The target is a cAMP-binding domain from Rhodobacterales, of the kind found in CRP and in regulatory subunits of cAMP-dependent protein kinases.

Target sequence: MLLSMMSESARAALLQRSAPISFGPGEAIFTEGSPGETMIFVQDGRVEISRMTMGGRRSVLNHVGPGEVLGEVALLDGQGRSADAIALSEVTGRVVHRRDVLAFVAAAPESTLMLIAELCSKVRNASDMFSIQSETHAPTRLAQCLLRLGEKWGVAGENGAVRIPGKFSQSDLGAFSGLARENVNRHLRGWASDRVVTLEPDALMLHRPDVLARLAEGTD

The starting design is a helical minibinder of 85 residues: SEEKKKKMAEFEKKMVIEQLKQARELKKNASGEYKAHLDLIIVSLELILKMLNSGNASSDMVKELYDYIMELRFFLNLIAEVQSQ

Here is the predicted structure of the unmutated complex.
């Protein structure tokens, strides 16, 4: 986590240059194209990063959680927000103006290494999502998306199962995978029948992540 | 329009190729974690270029990934300047 990796003096300086902020479920934190001169450090909650495609479909780029940052791309001049950020739960955090981030980097250069680590994580995530969306085989792509969700948000269950807390619709999974809702529904129905994946009111259950892993590798 | 999309993709390719050239040059004398960060940048730019060449790249996804890469480059340059003083 970014704050936990910082020196005590660097963390104190960041907290002095930031203000508390909060959002309720469904509240927009920022919207695509709006001015972006702040960075938000997430302390608690879950945030969806998404964009509307030319065809009017929602495409989910990331889910951001505690210890991560939002809007760090807006540190560069002349760029609006690249995506929407929507609270999926109660979200709390701290907001920092771009000017104060740059002053912080100048005053505590070792803290820039921690920001670089966070940016590397963002680059890896964006690259992974980009690669998934290049996959043309729908069940492979969907399996890849589900395994990624399980890796970041999943809780280990019995017999190797993974429980992903949260309310997921077939439309949400379509937005994650770049698949039409009907396509997602078709594969989820088959996987539910085979007890591989079930979509429950408060969780997405990966009963057989080993089966999903084989599909994700393109061997099945 | 299709013509506008094609010109945008060619412009994006030129930007990516230039950034690859710069990152590869910097890597020649890089070591440690700095080299690892440049490797990540290079691999990610290569992915963008591959997708642009295939004609199937989402412009929104290219922009998202490219913007993160440029931000990472900015902070790597900043660190290098601070450490050289």
């Amino acid at each position: 986590m970014l704050l936990s990796m910082m020196s005590e003096s660097a963390r104190a300086a960041l907290l002095q240059r930031s203000a508390p902020i909060s959002f309720g479920p469904g509240e927009a934190i920022f919207t695509e194209g709006s001015p972006g001169e702040t960075m938000i450090f997430v302390q608690d909650g879950r945030v969806e990063i998404s964009r509307m495609t030319m065809g009017g479909r929602r495409s989910v780029l990331n889910h951001v959680g505690p210890g991560e940052v939002l809007g760090e791309v807006a540190l560069l001049d002349g760029q609006g927000r690249s995506a929407d950020a929507i609270a999926l739960s109660e979200v709390t955090g701290r907001v920092v103006h771009r000017r104060d981030v740059l002053a912080f980097v100048a005053a505590a250069p070792e803290s820039t290494l921690m920001l670089i680590a966070e940016l590397c994580s963002k680059v890896r995530n964006a690259s992974d999502m980009f690669s998934i969306q290049s996959e043309t085989h729908a069940p492979t792509r969907l399996a890849q998306c589900l395994l990624r969700l399980g890796e970041k948000w999943g809780v280990a269950g019995e017999n190797g199962a993974v429980r992903i807390p949260g309310k997921f619709s077939q439309s949400d999974l379509g937005a994650f995978s770049g698949l039409a809702r009907e396509n997602v529904n078709r594969h989820l129905r088959g996987w539910a029948s085979d007890r591989v994946v079930t979509l429950e009111p408060d969780a997405l259950m990966l009963h057989r992540p080993d089966v999903l892993a084989r599909l994700a590798e393109g061997t099945d | 329009s299709e013509e506008k999309k094609k010109k945008m993709a060619e412009f994006e390719k030129k930007m990516v190729i230039e950034q690859l050239k710069q990152a590869r040059e910097l890597k020649k004398n890089a070591s440690g974690e700095y080299k690892a960060h440049l490797d990540l940048i290079i691999v990610s730019l290569e992915l963008i270029l591959k997708m642009l060449n295939s004609g199937n790249a989402s412009s929104d996804m290219v922009k998202e990934l490219y913007d993160y890469i440029m931000e990472l480059r900015f902070f790597l340059n900043l660190i290098a300047e601070v450490q050289s003083q």

The site follows a long target helix whose exposed face includes Ile116, Leu119, Cys120, Val123, Ala126, Ser127 and Phe130. Beside it lie the target's Val73 and Leu76, and strands carrying Arg51 and Leu61. The binder covers this surface with its second and third helices. All structures and binding effects here are computational predictions, with no experimental measurement behind them. Each round makes substitutions in the binder and compares the result with the baseline, the best design so far.

Problem: If p.Glu71Ile is made in the third helix, would you expect a stronger or weaker binder?

Solution: Stronger, by prediction. Glu71 lies against the target's Val73, Leu76 and Leu119. Isoleucine keeps these contacts and also reaches the target's Glu72. An uncharged side chain probably suits this greasy patch better than a carboxylate does. The variant becomes the baseline.

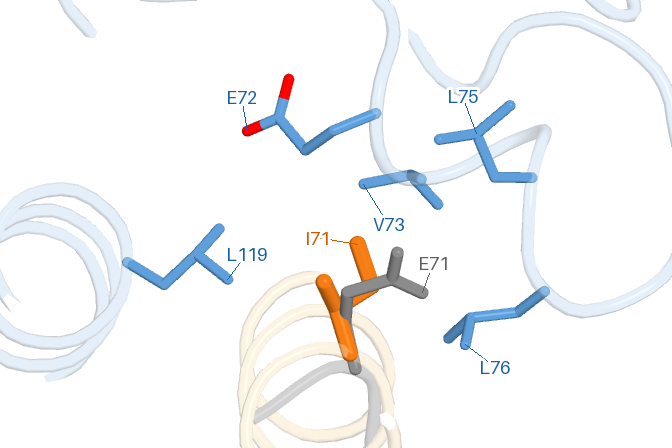
The p.Glu71Ile substitution beside target Glu72, Val73, Leu76 and Leu119, with the old side chain gray, the new one orange and target residues blue. Each close-up shows one of several predicted models, with close polar atoms joined by dashes; a bond that most other predictions lack is treated as absent in the text.

Problem: Before p.Leu40Tyr goes on an order sheet, does it hurt predicted binding?

Solution: Yes, badly. Leu40, in the second helix, rests on the target's Cys120, Val123 and Arg124. With tyrosine, the complex cannot be modelled reliably, so there are no new contacts to read. The ring may be too large for the space. Leucine stays.

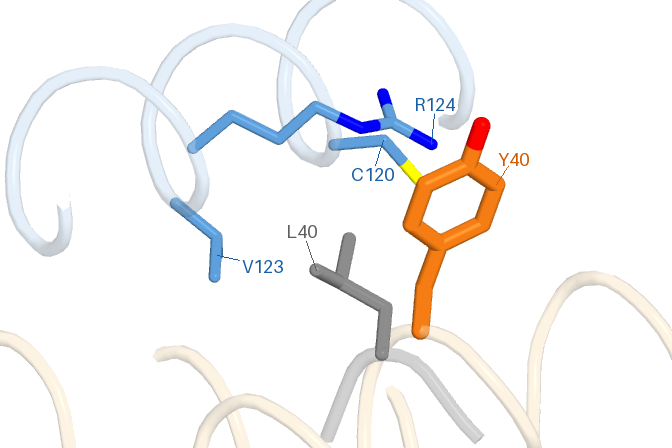
The p.Leu40Tyr variant laid onto the baseline's pose, near target Cys120, Val123 and Arg124.

Problem: Would the p.Asn56Trp variant lose grip on the target?

Solution: Yes, its modelled grip loosens. Asn56, in the loop between the binding helices, only grazes the target's Ser134. Tryptophan reaches the target's Phe130 and Gln133, but the binder's Phe74 comes away from target Leu76. The local gain may cost a good fit elsewhere, and the substitution is dropped.

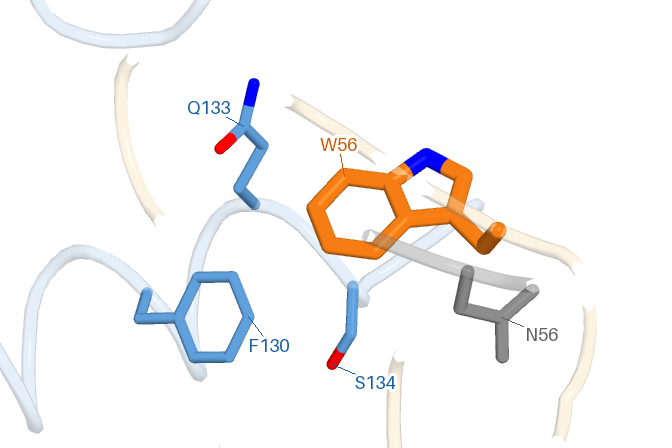
The p.Asn56Trp substitution with target Phe130, Gln133 and Ser134.

Problem: Is p.Asp60Asn an improvement or a regression over the baseline?

Solution: Neither; predicted binding is on par. Asp60, at the start of the third helix, touches the target's Arg51 and forms a hydrogen bond with it involving the backbone. Asparagine keeps the contact without the bond, which suggests that neither the bond nor the charge matters much here. The baseline is unchanged.

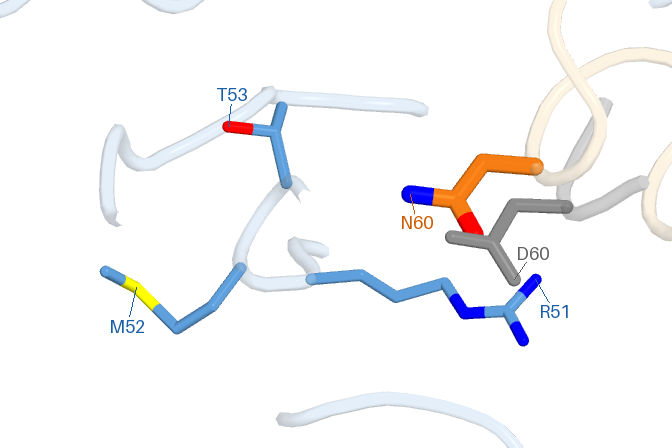
The p.Asp60Asn substitution with target Arg51, Met52 and Thr53.

Problem: Does p.Leu76Trp give a stronger or weaker binder?

Solution: Much weaker, in the calculation. The binder's Leu76 sits in the third helix against target Ile116, and the tryptophan variant finds no dependable placement on the target. A bulky indole plausibly disturbs the way the helices meet. Leucine is kept.

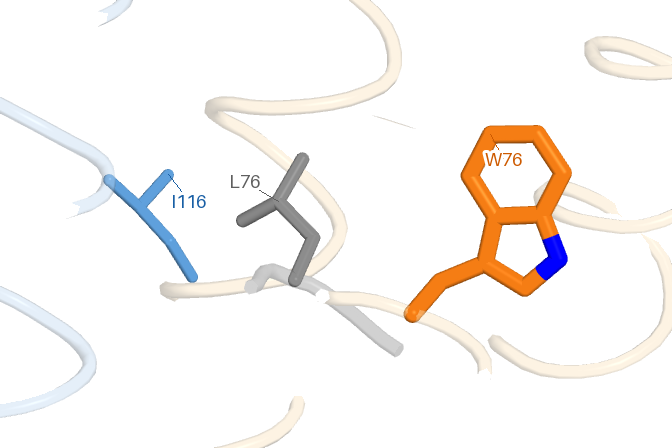
The p.Leu76Trp substitution next to target Ile116.

Problem: Would p.Met61His harm binding?

Solution: No, it is predicted to help. In the baseline, Met61 meets the target's Phe130 and Gln133. Histidine holds both and adds the target's Leu61 and Met129, so its compact ring seems to fit well between strand and helix. The variant becomes the baseline even though the binder's Ser44 loses its hydrogen bond to target Ser127 and its Lys63 ends up near the like-charged target Arg51.

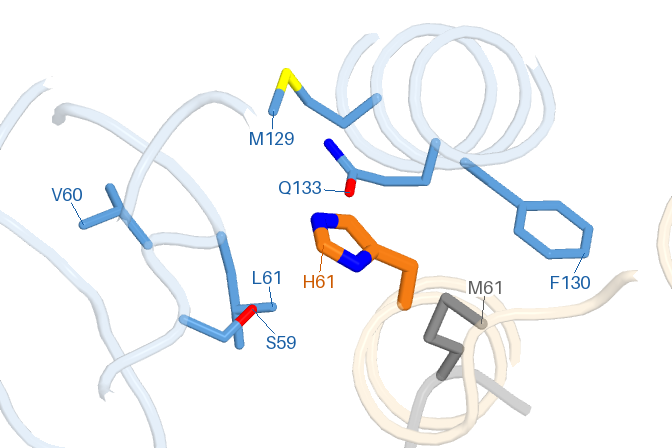
The p.Met61His substitution among target Leu61, Met129, Phe130 and Gln133.

Problem: Does p.Val82Ile loosen the binder's hold?

Solution: No, the computed hold stays about the same. Val82, near the binder's C-terminus, brushes the target's Ala106, and isoleucine brushes Val105 as well. Such glancing contacts probably contribute little, and valine remains.

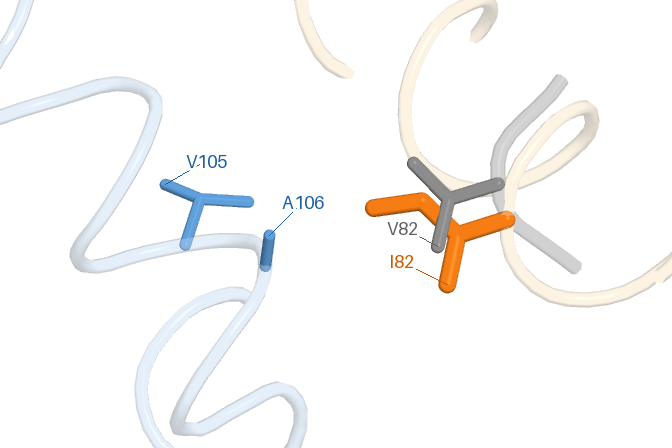
The p.Val82Ile substitution near target Val105 and Ala106.

Problem: In terms of binding, is p.Leu65Trp a step forward or back?

Solution: A large step back, by prediction. Leu65, in the third helix, nestles among the target's Val123, Ala126, Ser127 and Phe130. Tryptophan loses Phe130, as do the binder's Leu47 and Ala57. The larger side chain appears to pry this end of the interface open, and it is not carried forward.

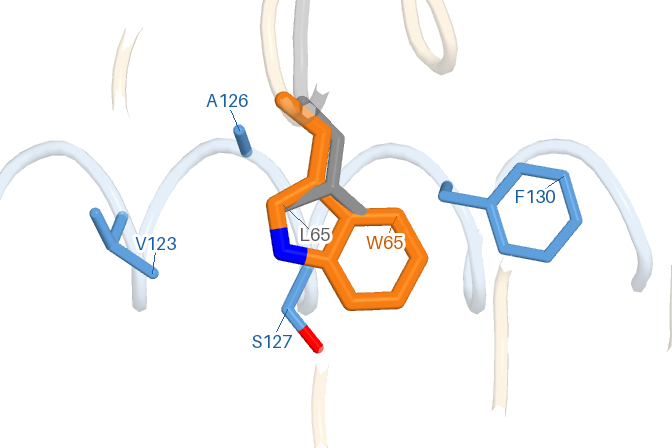
The p.Leu65Trp substitution with target Val123, Ala126, Ser127 and Phe130.

Problem: With p.Leu65Phe instead, would you call the result stronger or weaker than the baseline?

Solution: Weaker in the model, though less so than with tryptophan. Phenylalanine keeps the target's Ala126, Ser127 and Phe130 but gives up Val123. Neither ring reproduces leucine's contacts, which suggests that its size and branched shape suit this spot. Leu65 stays.

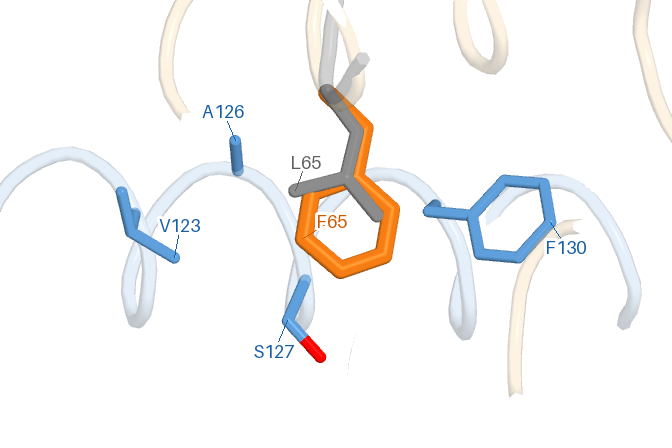
The p.Leu65Phe substitution with target Val123, Ala126, Ser127 and Phe130.

Problem: Before ordering p.Leu76Arg, should you expect it to hurt binding?

Solution: Yes, predicted binding suffers. Arginine touches target Ile116 just as leucine does, and the binder's Ile79 even gains target Leu113, so the contacts do not explain the loss. Taken with the tryptophan result, it suggests a preference for a medium-sized nonpolar side chain. The baseline keeps leucine.

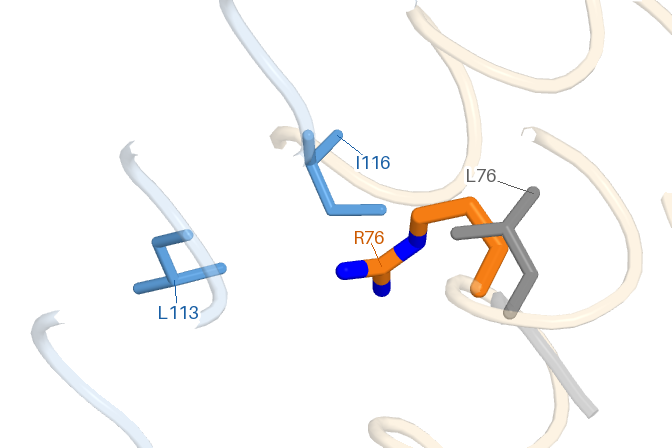
The p.Leu76Arg substitution beside target Leu113 and Ile116.

Problem: Would the p.Leu47Gly variant lose its grip?

Solution: No, its predicted grip is about the same. Leu47, in the second helix, leans on the target's Ser127 and Phe130, whereas glycine only skims Phe130. Meanwhile the binder's Ile69 picks up target Val123. Either the leucine contributes little or the new contact compensates. The baseline stands.

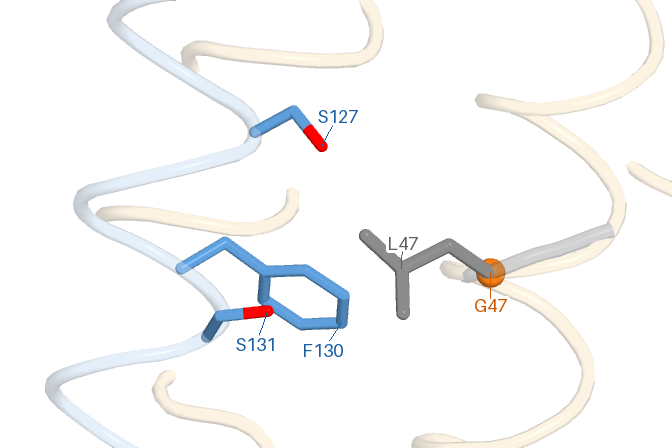
The p.Leu47Gly substitution with target Ser127, Phe130 and Ser131.

Problem: Is p.Leu72Tyr an improvement or a regression?

Solution: A predicted regression. Leu72, in the third helix, contacts the target's Ile116 and Cys120, and tyrosine extends to Leu119 and Val123 too. However, the binder's His37, Tyr68 and Phe74 lose target Ile116, Val123 and Leu76, respectively. The ring seems to gain its contacts by displacing others, so leucine is retained.

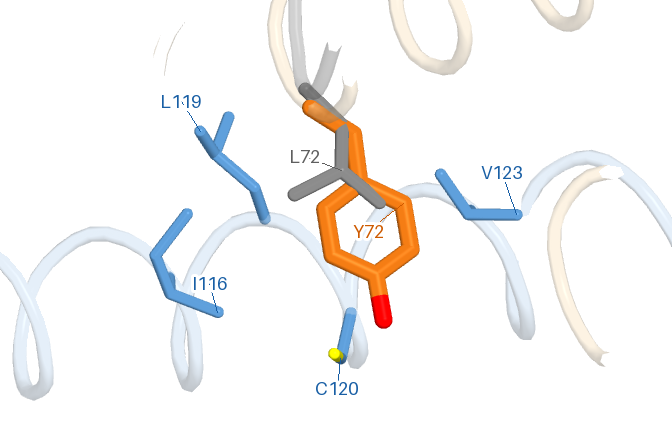
The p.Leu72Tyr substitution among target Ile116, Leu119, Cys120 and Val123.

Problem: Would p.Lys63Ala make a stronger or weaker binder?

Solution: Weaker, as computed. Lys63, early in the third helix, lies against the target's Arg51, bringing positive charges close together. Alanine removes that repulsion but also most of the contact. The packing of lysine's long chain may outweigh the cost of its charge. Lys63 stays.

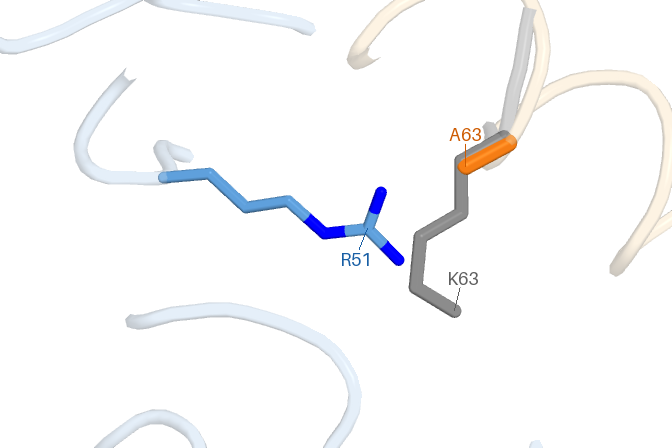
The p.Lys63Ala substitution next to target Arg51.

Problem: Does p.Ile71Ala hurt binding to the target?

Solution: No, the prediction improves. Isoleucine presses on the target's Glu72, Val73, Leu76 and Leu119, while alanine leaves Val73 and meets the rest only lightly. Elsewhere, the binder's Asp67 gains target Val73, and its Tyr68 reaches target Ala126 and switches its hydrogen bond from target Glu72 to Asn62. Both isoleucine and alanine avoid the original charge, and the smaller one may also let the helix settle better. Ala71 enters the baseline.

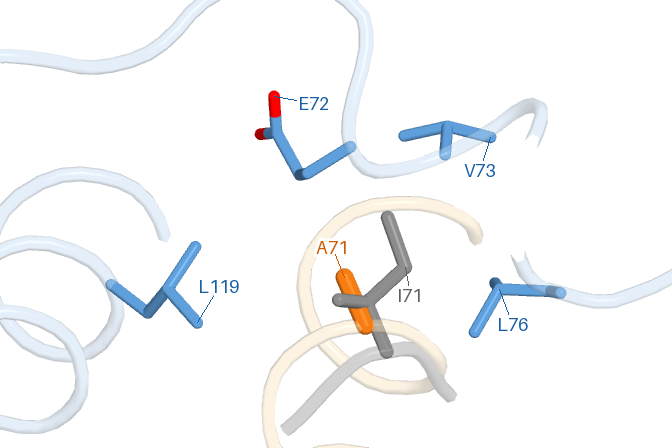
The p.Ile71Ala substitution with target Glu72, Val73, Leu76 and Leu119.

Problem: If p.Leu47Tyr, p.Met51Val and p.Phe75Leu are made together, does the binder lose grip?

Solution: No, its predicted grip tightens. In the second helix, position 47 leaves the target's Ser127 and Phe130, and the tyrosine lies against target Arg124 and hydrogen bonds to it. Position 51 keeps target Phe130 and trades Glu135 for Ser127. In the third helix, position 75 moves from the target's Met39, Val101, Leu115 and Leu119 to its Leu76 and Ile116.

The whole binder shifts as well. Its Glu33 and His37 reach target Pro109, His37 through a hydrogen bond to the backbone, while its Leu40 leaves target Cys120 and Val123. The gain may come from this new seating and cannot be credited to any single substitution. All three are carried forward.

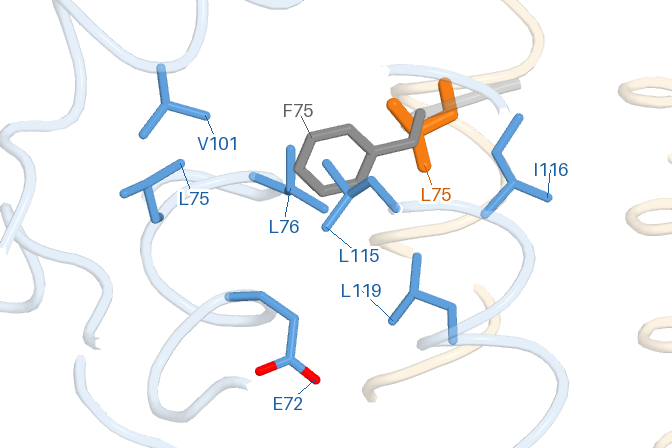
The p.Phe75Leu substitution with target Leu76, Val101, Leu115, Ile116 and Leu119.

This variant is the best overall, with a confidently modelled interface and predicted binding far better than the start. It carries p.Leu47Tyr, p.Met51Val, p.Met61His, p.Glu71Ala and p.Phe75Leu.

Final sequence: SEEKKKKMAEFEKKMVIEQLKQARELKKNASGEYKAHLDLIIVSLEYILKVLNSGNASSDHVKELYDYIMALRFLLNLIAEVQSQ

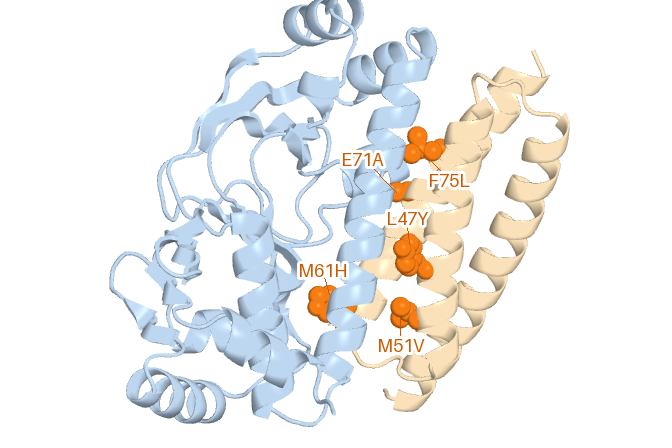
The whole final complex, with the target pale blue, the binder pale orange and side chains that differ from the start shown as orange spheres.

The predictions favor a core of moderately sized aliphatic side chains along the target's long helix. In the final pose, binder Leu40 covers Ile116 and Ala117, Leu65 covers Val123 and Ala126, and Leu72 covers Leu119. Leucine is also preferred at binder position 76, although it has no listed target contact in that pose. Binder position 71, facing the target's Leu76 and Leu119, does best small and uncharged, and histidine at position 61 suits the space among target Leu61, Met129 and Phe130. Binder Tyr47, Val51 and Leu75 are supported only as a set.

The predictions discourage aromatic rings at binder positions 40, 65 and 72, tryptophan at 56 or 76, arginine at 76, and trimming Lys63 to alanine, while conservative changes at 60 and 82 make little difference. On this target, they favor a side chain that lets its neighbours stay seated over one that merely touches more of the surface.